# Reviewing a minibinder interface on molybdenum cofactor cytidylyltransferase

The binder covers a patch of helices and loops on molybdenum cofactor cytidylyltransferase from Bacteroidota. Leucines and serines make up much of this surface, alongside charged side chains of both signs. The 64-residue minibinder meets it with its first and third helices. All structures and binding outcomes here are computer predictions, not measurements.

Target sequence: MTGLIILAAGESSRLGQPKQNLLYNGKTLLQHAIESGQGADCQTIVVVLGANADNIVSVPEVTTIYNKDWKEGMASSIRIGMLEISSKSTIDKVIIMLCDQPFVTSTLLNDLINKQSTSGKSIVASTYNGTTGVPVLFDHSLFSELLSLRGKEGAKNILRNHVADIAEIPFEKGGIDIDTPEDYERLRRLSD

Starting binder: SARERARKIEFLLRLGRVIIQWLSDGAGGGDIATGFDKASEDDQDYIRRLQRRFVRTAREIQAM

In silico complex, binder last:
């Protein structure tokens, strides 16, 4: 069974509001991330909030947790999300994703799940712009390492230490996120 | 079920490994028994969360 952790604890604000609340096609970035998980074969979805938690538009249908240690960096949010999701008796795979990649789809998430099953690799990562990253799936053999992460880089150190255990899924739009009004204008031109 | 109980036992073992690792980090090569008191306040808070989850999981297994 697969769990999804949506990391939404960052302090970044754009256009006068938390980045998680930025709109794309009439829905917040966080809502897009949640809906991608709801349409995928993910039995449990956990949203990890931190900075700006009181100002983020809530979605009542998913488990939302607060990371008080969000200033450490992404590793603390992964640890707390992992502690919540790994306590479920049926979860043996976890997908970690950010909320600032609006082109993540349920199809991509399902491709990660299917690729893990067919490759037998312990990690399935998305590839874009010559890089390997999120969304990323870990099987249960990595759960102790995810629960032990420290610092700013999130799961990146795990990927570097397990290169032989990584299968990859191409994600052409993975390098696109919304940080500025110019980014939003670029996204509108792509939809044309 | 026996499969469900086995998964909870596996999770309990993972929590134990992580707790020991964090206590060892706090001890800094010294006696692991000193690891909690030497850990930072943030690390102590996380160790407490892991310990609470460990106890809860153990009680769930006993109730099965």
């Amino acid at each position: 069974m697969t769990g999804l952790i949506i990391l939404a604890a960052g302090e970044s604000s754009r256009l006068g509001q938390p980045k998680q609340n930025l709109l794309y096609n009439g829905k917040t970035l966080l809502q897009h991330a949640i809906e991608s998980g709801q349409g995928a074969d993910c039995q449990t979805i956990v949203v990890v909030l931190g900075a700006n938690a009181d100002n983020i538009v809530s979605v009542p249908e998913v488990t939302t947790i607060y990371n008080k240690d969000w200033k450490e960096g992404m590793a603390s949010s992964i640890r707390i999300g992992m502690l919540e999701i790994s306590s479920k008796s049926t979860i043996d795979k976890v997908i970690i994703m950010l909320c600032d990649q609006p082109f993540v789809t349920s199809t991509l998430l399902n491709d990660l799940i299917n690729k893990q099953s067919t490759s037998g690799k312990s990690i399935v990562a998305s590839t874009y712009n010559g890089t390997t990253g999120v969304p990323v799936l870990f099987d249960h053999s990595l759960f102790s390492e995810l629960l032990s992460l420290r610092g700013k880089e999130g799961a990146k150190n795990i990927l570097r230490n397990h290169v032989a255990d990584i299968a990859e899924i191409p994600f052409e739009k993975g390098g696109i996120d919304i940080d500025t009004p110019e980014d939003y204008e670029r996204l509108r031109r792509l939809s044309d | 079920s026996a499969r469900e109980r086995a998964r909870k036992i596996e999770f309990l073992l993972r929590l134990g490994r992580v707790i020991i690792q964090w206590l060892s980090d706090g001890a800094g090569g010294g006696d692991i028994a000193t690891g909690f008191d030497k850990a930072s306040e943030d690390d102590q808070d996380y160790i407490r969360r892991l310990q609470r989850r460990f106890v809860r999981t153990a009680r769930e297994i006993q109730a099965m």

Each step makes one or two replacements in the binder and is compared with the best design so far.

## Helix 3 and the surface around target L83

With F11A in helix 1 and Y46M in helix 3, the predicted association with the target deteriorates. Binder F11 rests on target S86 and S87, while binder Y46 lies against target R79 and I80 and hydrogen-bonds to the backbone of target L147. The variant cannot be placed reliably. Losing two aromatic rings and a hydroxyl is a plausible cause, though neither replacement is isolated.

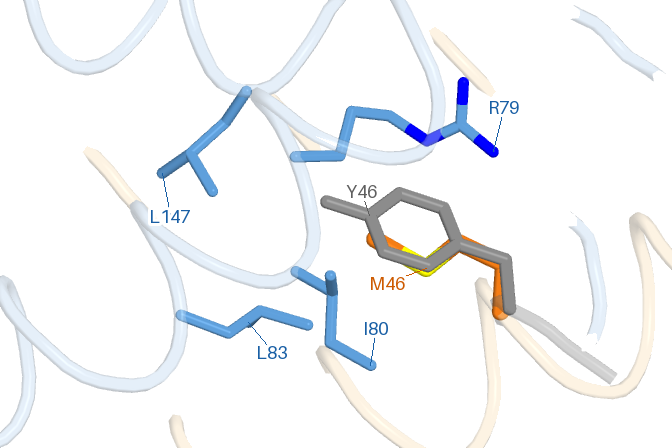
Y46M is shown with the old side chain in gray, the new one in orange, and target R79, I80, L83 and L147 in blue. The close-ups each come from a single predicted structure, whose polar contacts are dashed; only those that persist from model to model count as bonds in the text.

R49E, within helix 3, is predicted to favor binding. The arginine touches target I80, whereas the glutamate lies against target L83, and binder R53 stops packing against target S87. Reversing the charge may suit a neighborhood that includes target K68, but no new salt bridge supports that reading. E49 is carried forward.

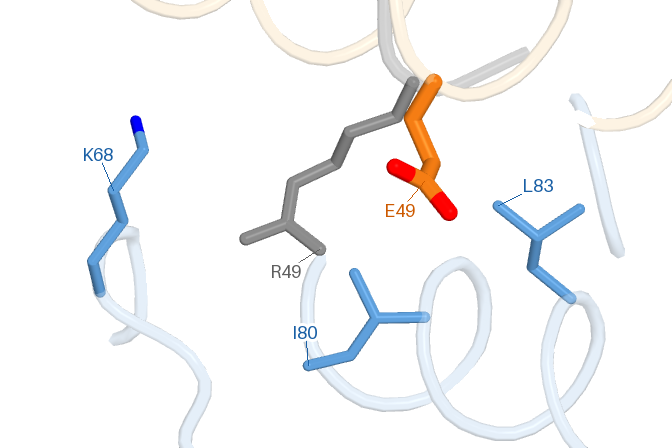
R49E is shown with target K68, I80 and L83.

The R53Y change in helix 3 badly hurts predicted binding. Arginine leans on target L83 and forms a salt bridge with target E84. Tyrosine cannot supply that charge pairing, which may matter in this version of the binder, but its own contacts are too uncertain to read.

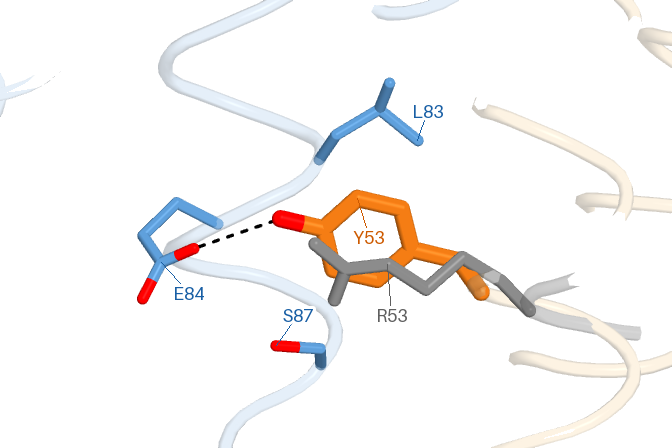
R53Y is shown with target L83, E84 and S87.

## Contacts near target K68 and S148

According to the structural model, Q21M with D45R decreases binding. In helix 1, glutamine's hydrogen bond to target S148 gives way to a glancing methionine contact. In helix 3, position 45 stays against target K68 but switches its salt bridge from that lysine to target D69. The new pairing apparently fails to offset the losses, and either replacement could be responsible.

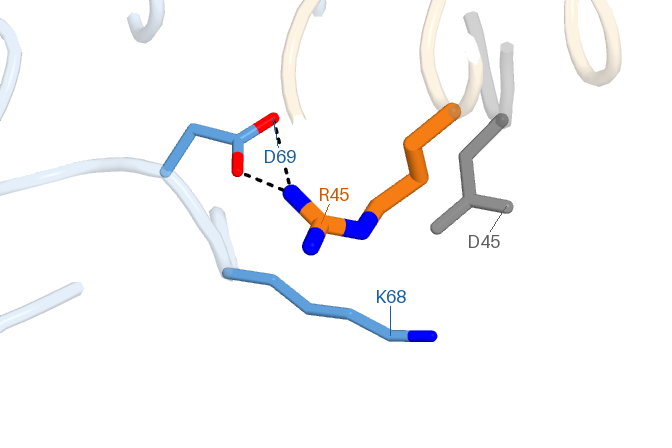
D45R is shown with target K68 and D69.

The modelled grip of the variant carrying W22E and E49Y loosens sharply. Binder W22 in helix 1 lies against target R79 and R150, and binder E49 against target L83. No dependable arrangement emerges for the variant. Glutamate complements the arginines in charge but lacks the broad ring they can rest on, a possible cost that cannot be separated from the effect of E49Y.

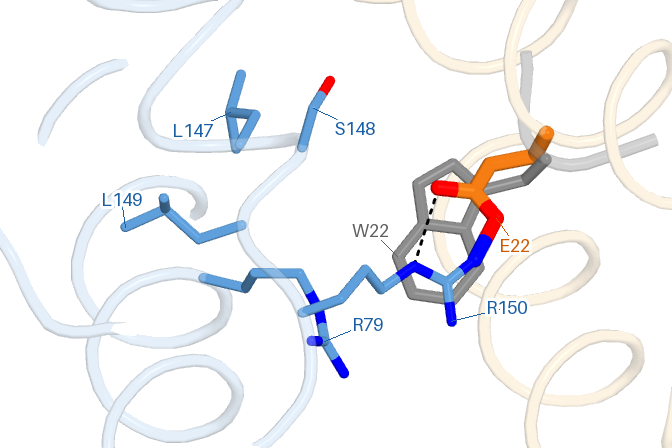
W22E is shown with target R79, L147, S148, L149 and R150.

R14M with R56Q is likely an improvement in predicted binding. Methionine in helix 1 keeps the arginine's contacts with target F143 and S144 and also reaches target L147, a natural partner for a nonpolar chain. Position 56 in helix 3 has no lasting target contact before or after. The contacts point toward M14 without proving its role, and both replacements are carried forward.

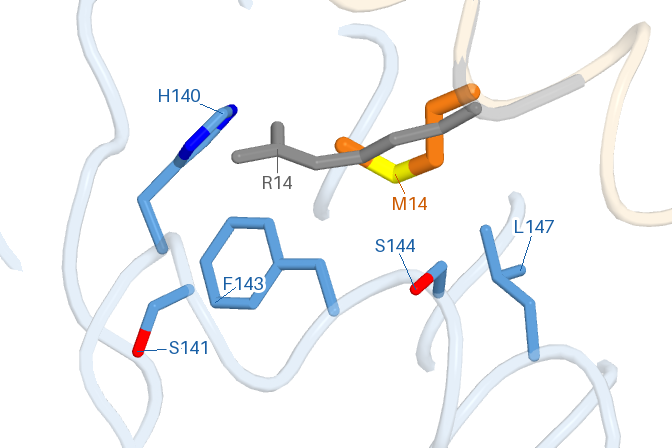
R14M is shown with target H140, S141, F143, S144 and L147.

With D42H in helix 3, the computed association seems to hold. Aspartate forms a salt bridge with target K68 but sits against the similarly charged target D69. Histidine gives up the bridge and hydrogen-bonds to that aspartate, while binder E4 loses its hydrogen bond to target S89. Gains and losses may cancel, and D42 stays.

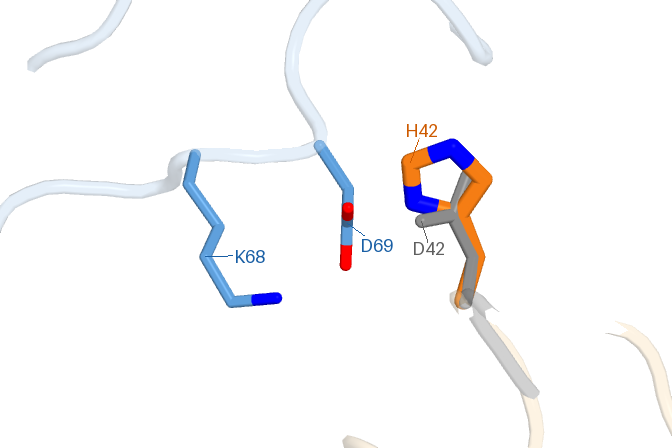
D42H is shown with target K68 and D69.

## Along helix 1 and across to position 53

W22L and R53Q together strongly disfavor binding in the prediction. Tryptophan covers target R79, S148 and R150, whereas leucine only grazes the last of these. Glutamine keeps the contact with target L83 but drops target S87, and the bond from binder E4 to target S89 disappears. Both side chains shrink, so reduced coverage is a reasonable explanation.

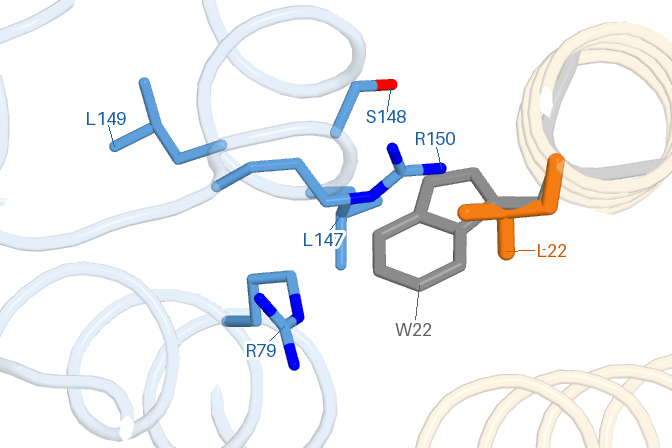
W22L is shown with target R79, L147, S148, L149 and R150.

The combined E4I and Q21F change in helix 1 hurts predicted binding. Binder E4 and Q21 hydrogen-bond to target S89 and S148, respectively. Isoleucine scarcely reaches its serine, and phenylalanine rests against the other without bonding. These target hydroxyls may prefer polar partners, although the two effects are not separated.

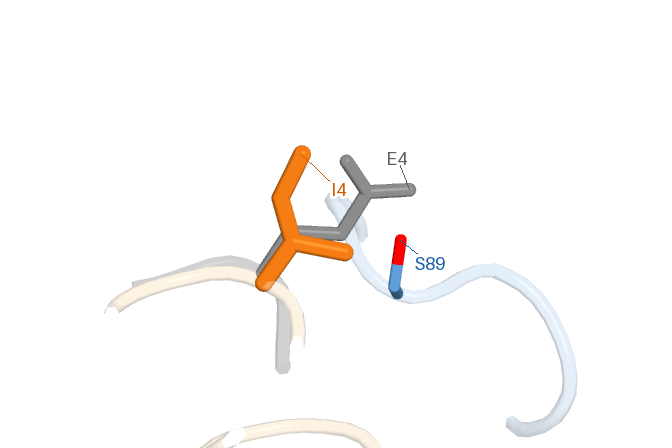
E4I is shown with target S89.

According to the structural model, V18L in helix 1 increases binding. Valine contacts target S144 and L147, and the longer leucine shifts to target L147 and S148. Elsewhere, binder R7 gains contact with target S89 and a hydrogen bond to the backbone of target I91. Binder E4 loses its bond to target S89, binder K8 leaves that serine, binder M14 leaves target F143, and binder D42 nears the like charge of target E72. Leucine may seat the whole helix differently, and it is carried forward.

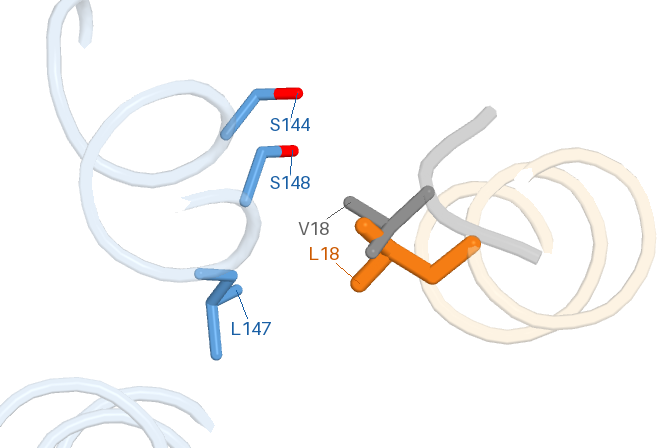
V18L is shown with target S144, L147 and S148.

The predicted grip of the variant with M14I and R53Y tightens. Isoleucine keeps target S144 but gives up target L147. Tyrosine trades the salt bridge with target E84 for a hydrogen bond and spreads across target L83, E84 and S87. Binder F11 now reaches target L83 as binder E49 and L50 leave it, binder R7 meets target H140, and binder R17 hydrogen-bonds to target S144.

Both replacements are carried forward. R53Y alone fares very poorly in the earlier background, which differs at positions 14, 18 and 56, so the ring's value probably depends on the rest of the binder.

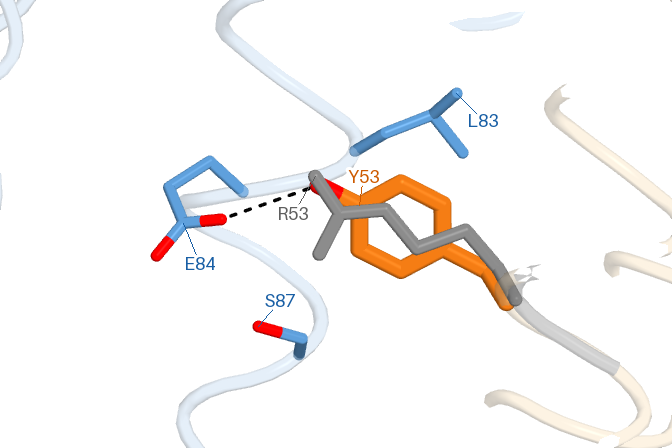
R53Y is shown beside target L83, E84 and S87.

L18T with W22F is likely a setback for modelled binding. Threonine only brushes target L147 and S148, where leucine sits against the former. Phenylalanine keeps target R150 but loses target S148. Binder Q21 gains a hydrogen bond to that serine, while binder F11 leaves target L83. The two smaller side chains probably fill this surface less well.

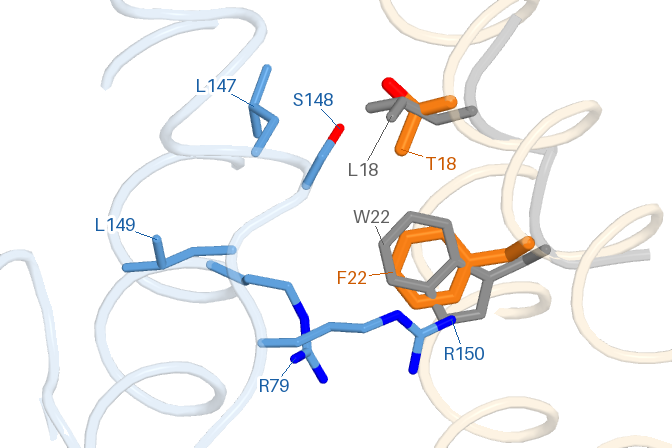
W22F and L18T are shown with target R79, L147, S148, L149 and R150.

## Helix 3 beside target D69 and R79

With D45N, the predicted association appears unchanged. Aspartate pairs with target K68 but also lies near the negative target D69. Asparagine touches both and hydrogen-bonds to the latter, so losing the salt bridge may be balanced by the new bond and reduced repulsion. D45 stays.

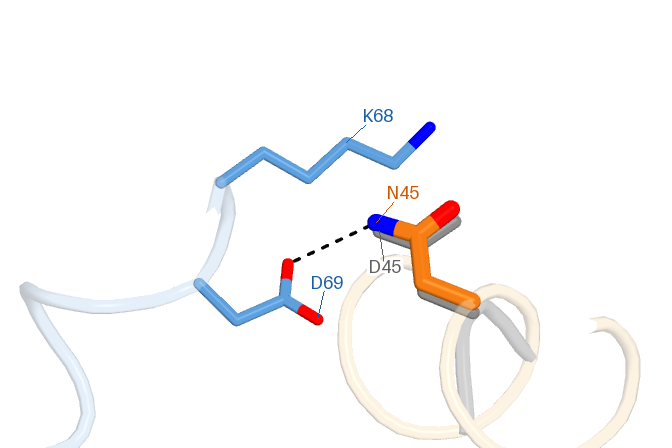
D45N is shown with target K68 and D69.

D42A and D45S together have a neutral influence on computed binding. Alanine still touches target D69, and serine hydrogen-bonds to it. The like-charge encounters with target D69 and E72 vanish, as does the salt bridge with target K68. Binder R7 gains a bond to the backbone of target S89 and binder L18 reaches target S148, while binder F11 loses target L83. This looks like another even trade, and both aspartates remain.

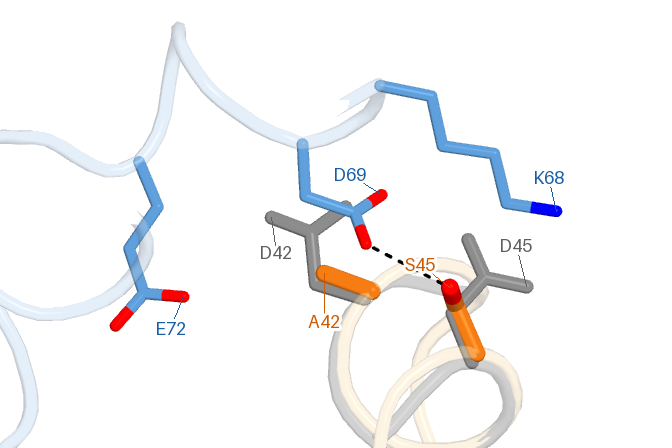
D45S and D42A are shown with target K68, D69 and E72.

The paired R3Y and Y46A change severely hurts predicted binding. In helix 1, position 3 exchanges a salt bridge with target D92 for a hydrogen bond. Binder Y46 lies against target R79 and L83 and bonds to the backbone of target L147, whereas alanine hardly reaches the arginine. Contact with target S148 also passes from binder W22 to L18. Removing the ring at 46 seems the larger loss, though R3Y may contribute. Neither replacement is kept.

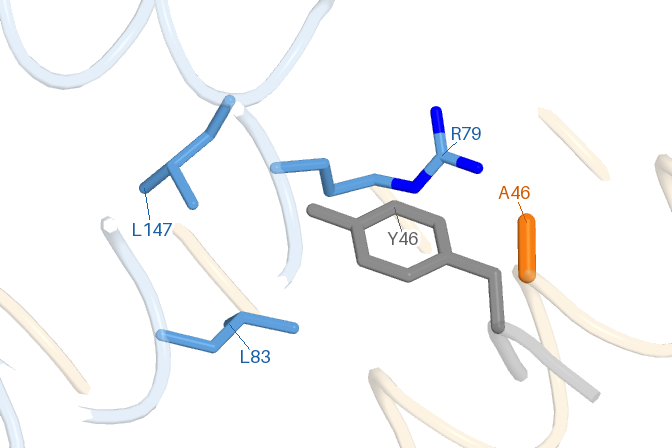
Y46A is shown with target R79, L83 and L147.

## The interface as a whole

The best design overall carries R14I, V18L, R49E, R53Y and R56Q. Its predicted binding is far better than that of the start, and its interface is modelled with confidence.

Final binder: SARERARKIEFLLILGRLIIQWLSDGAGGGDIATGFDKASEDDQDYIRELQRYFVQTAREIQAM

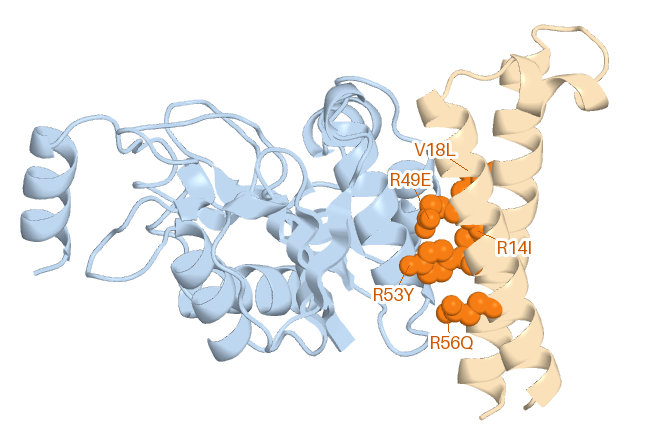
The final complex is shown with the target in pale blue, the binder in pale orange, and side chains that differ from the start as orange spheres.

The predictions favor a binder that spreads aromatic and aliphatic side chains over this patch. Binder F11 covers target L83, S86 and S87, W22 covers target S148 and R150, and Y46 links target R79 and L83 to the backbone of target L147. Every variant that shrinks one of these rings fares worse, although each also carries a second replacement. Single replacements support leucine over valine at 18 and glutamate over arginine at 49. A nonpolar residue at 14 features in both favorable pairs, while tyrosine at 53 is favored only in the design that also has I14, L18 and Q56.

Around this center, the favored design keeps polar partners: binder R3 for target D92, E4 for target S89, R17 for target S144 and D25 for target R150. Binder positions 42 and 45, facing mixed charges, accept several uncharged residues without gain. The predictions argue against trimming the rings at 11, 22 and 46 and, less firmly, against putting nonpolar side chains at 4 and 21, opposite target serines.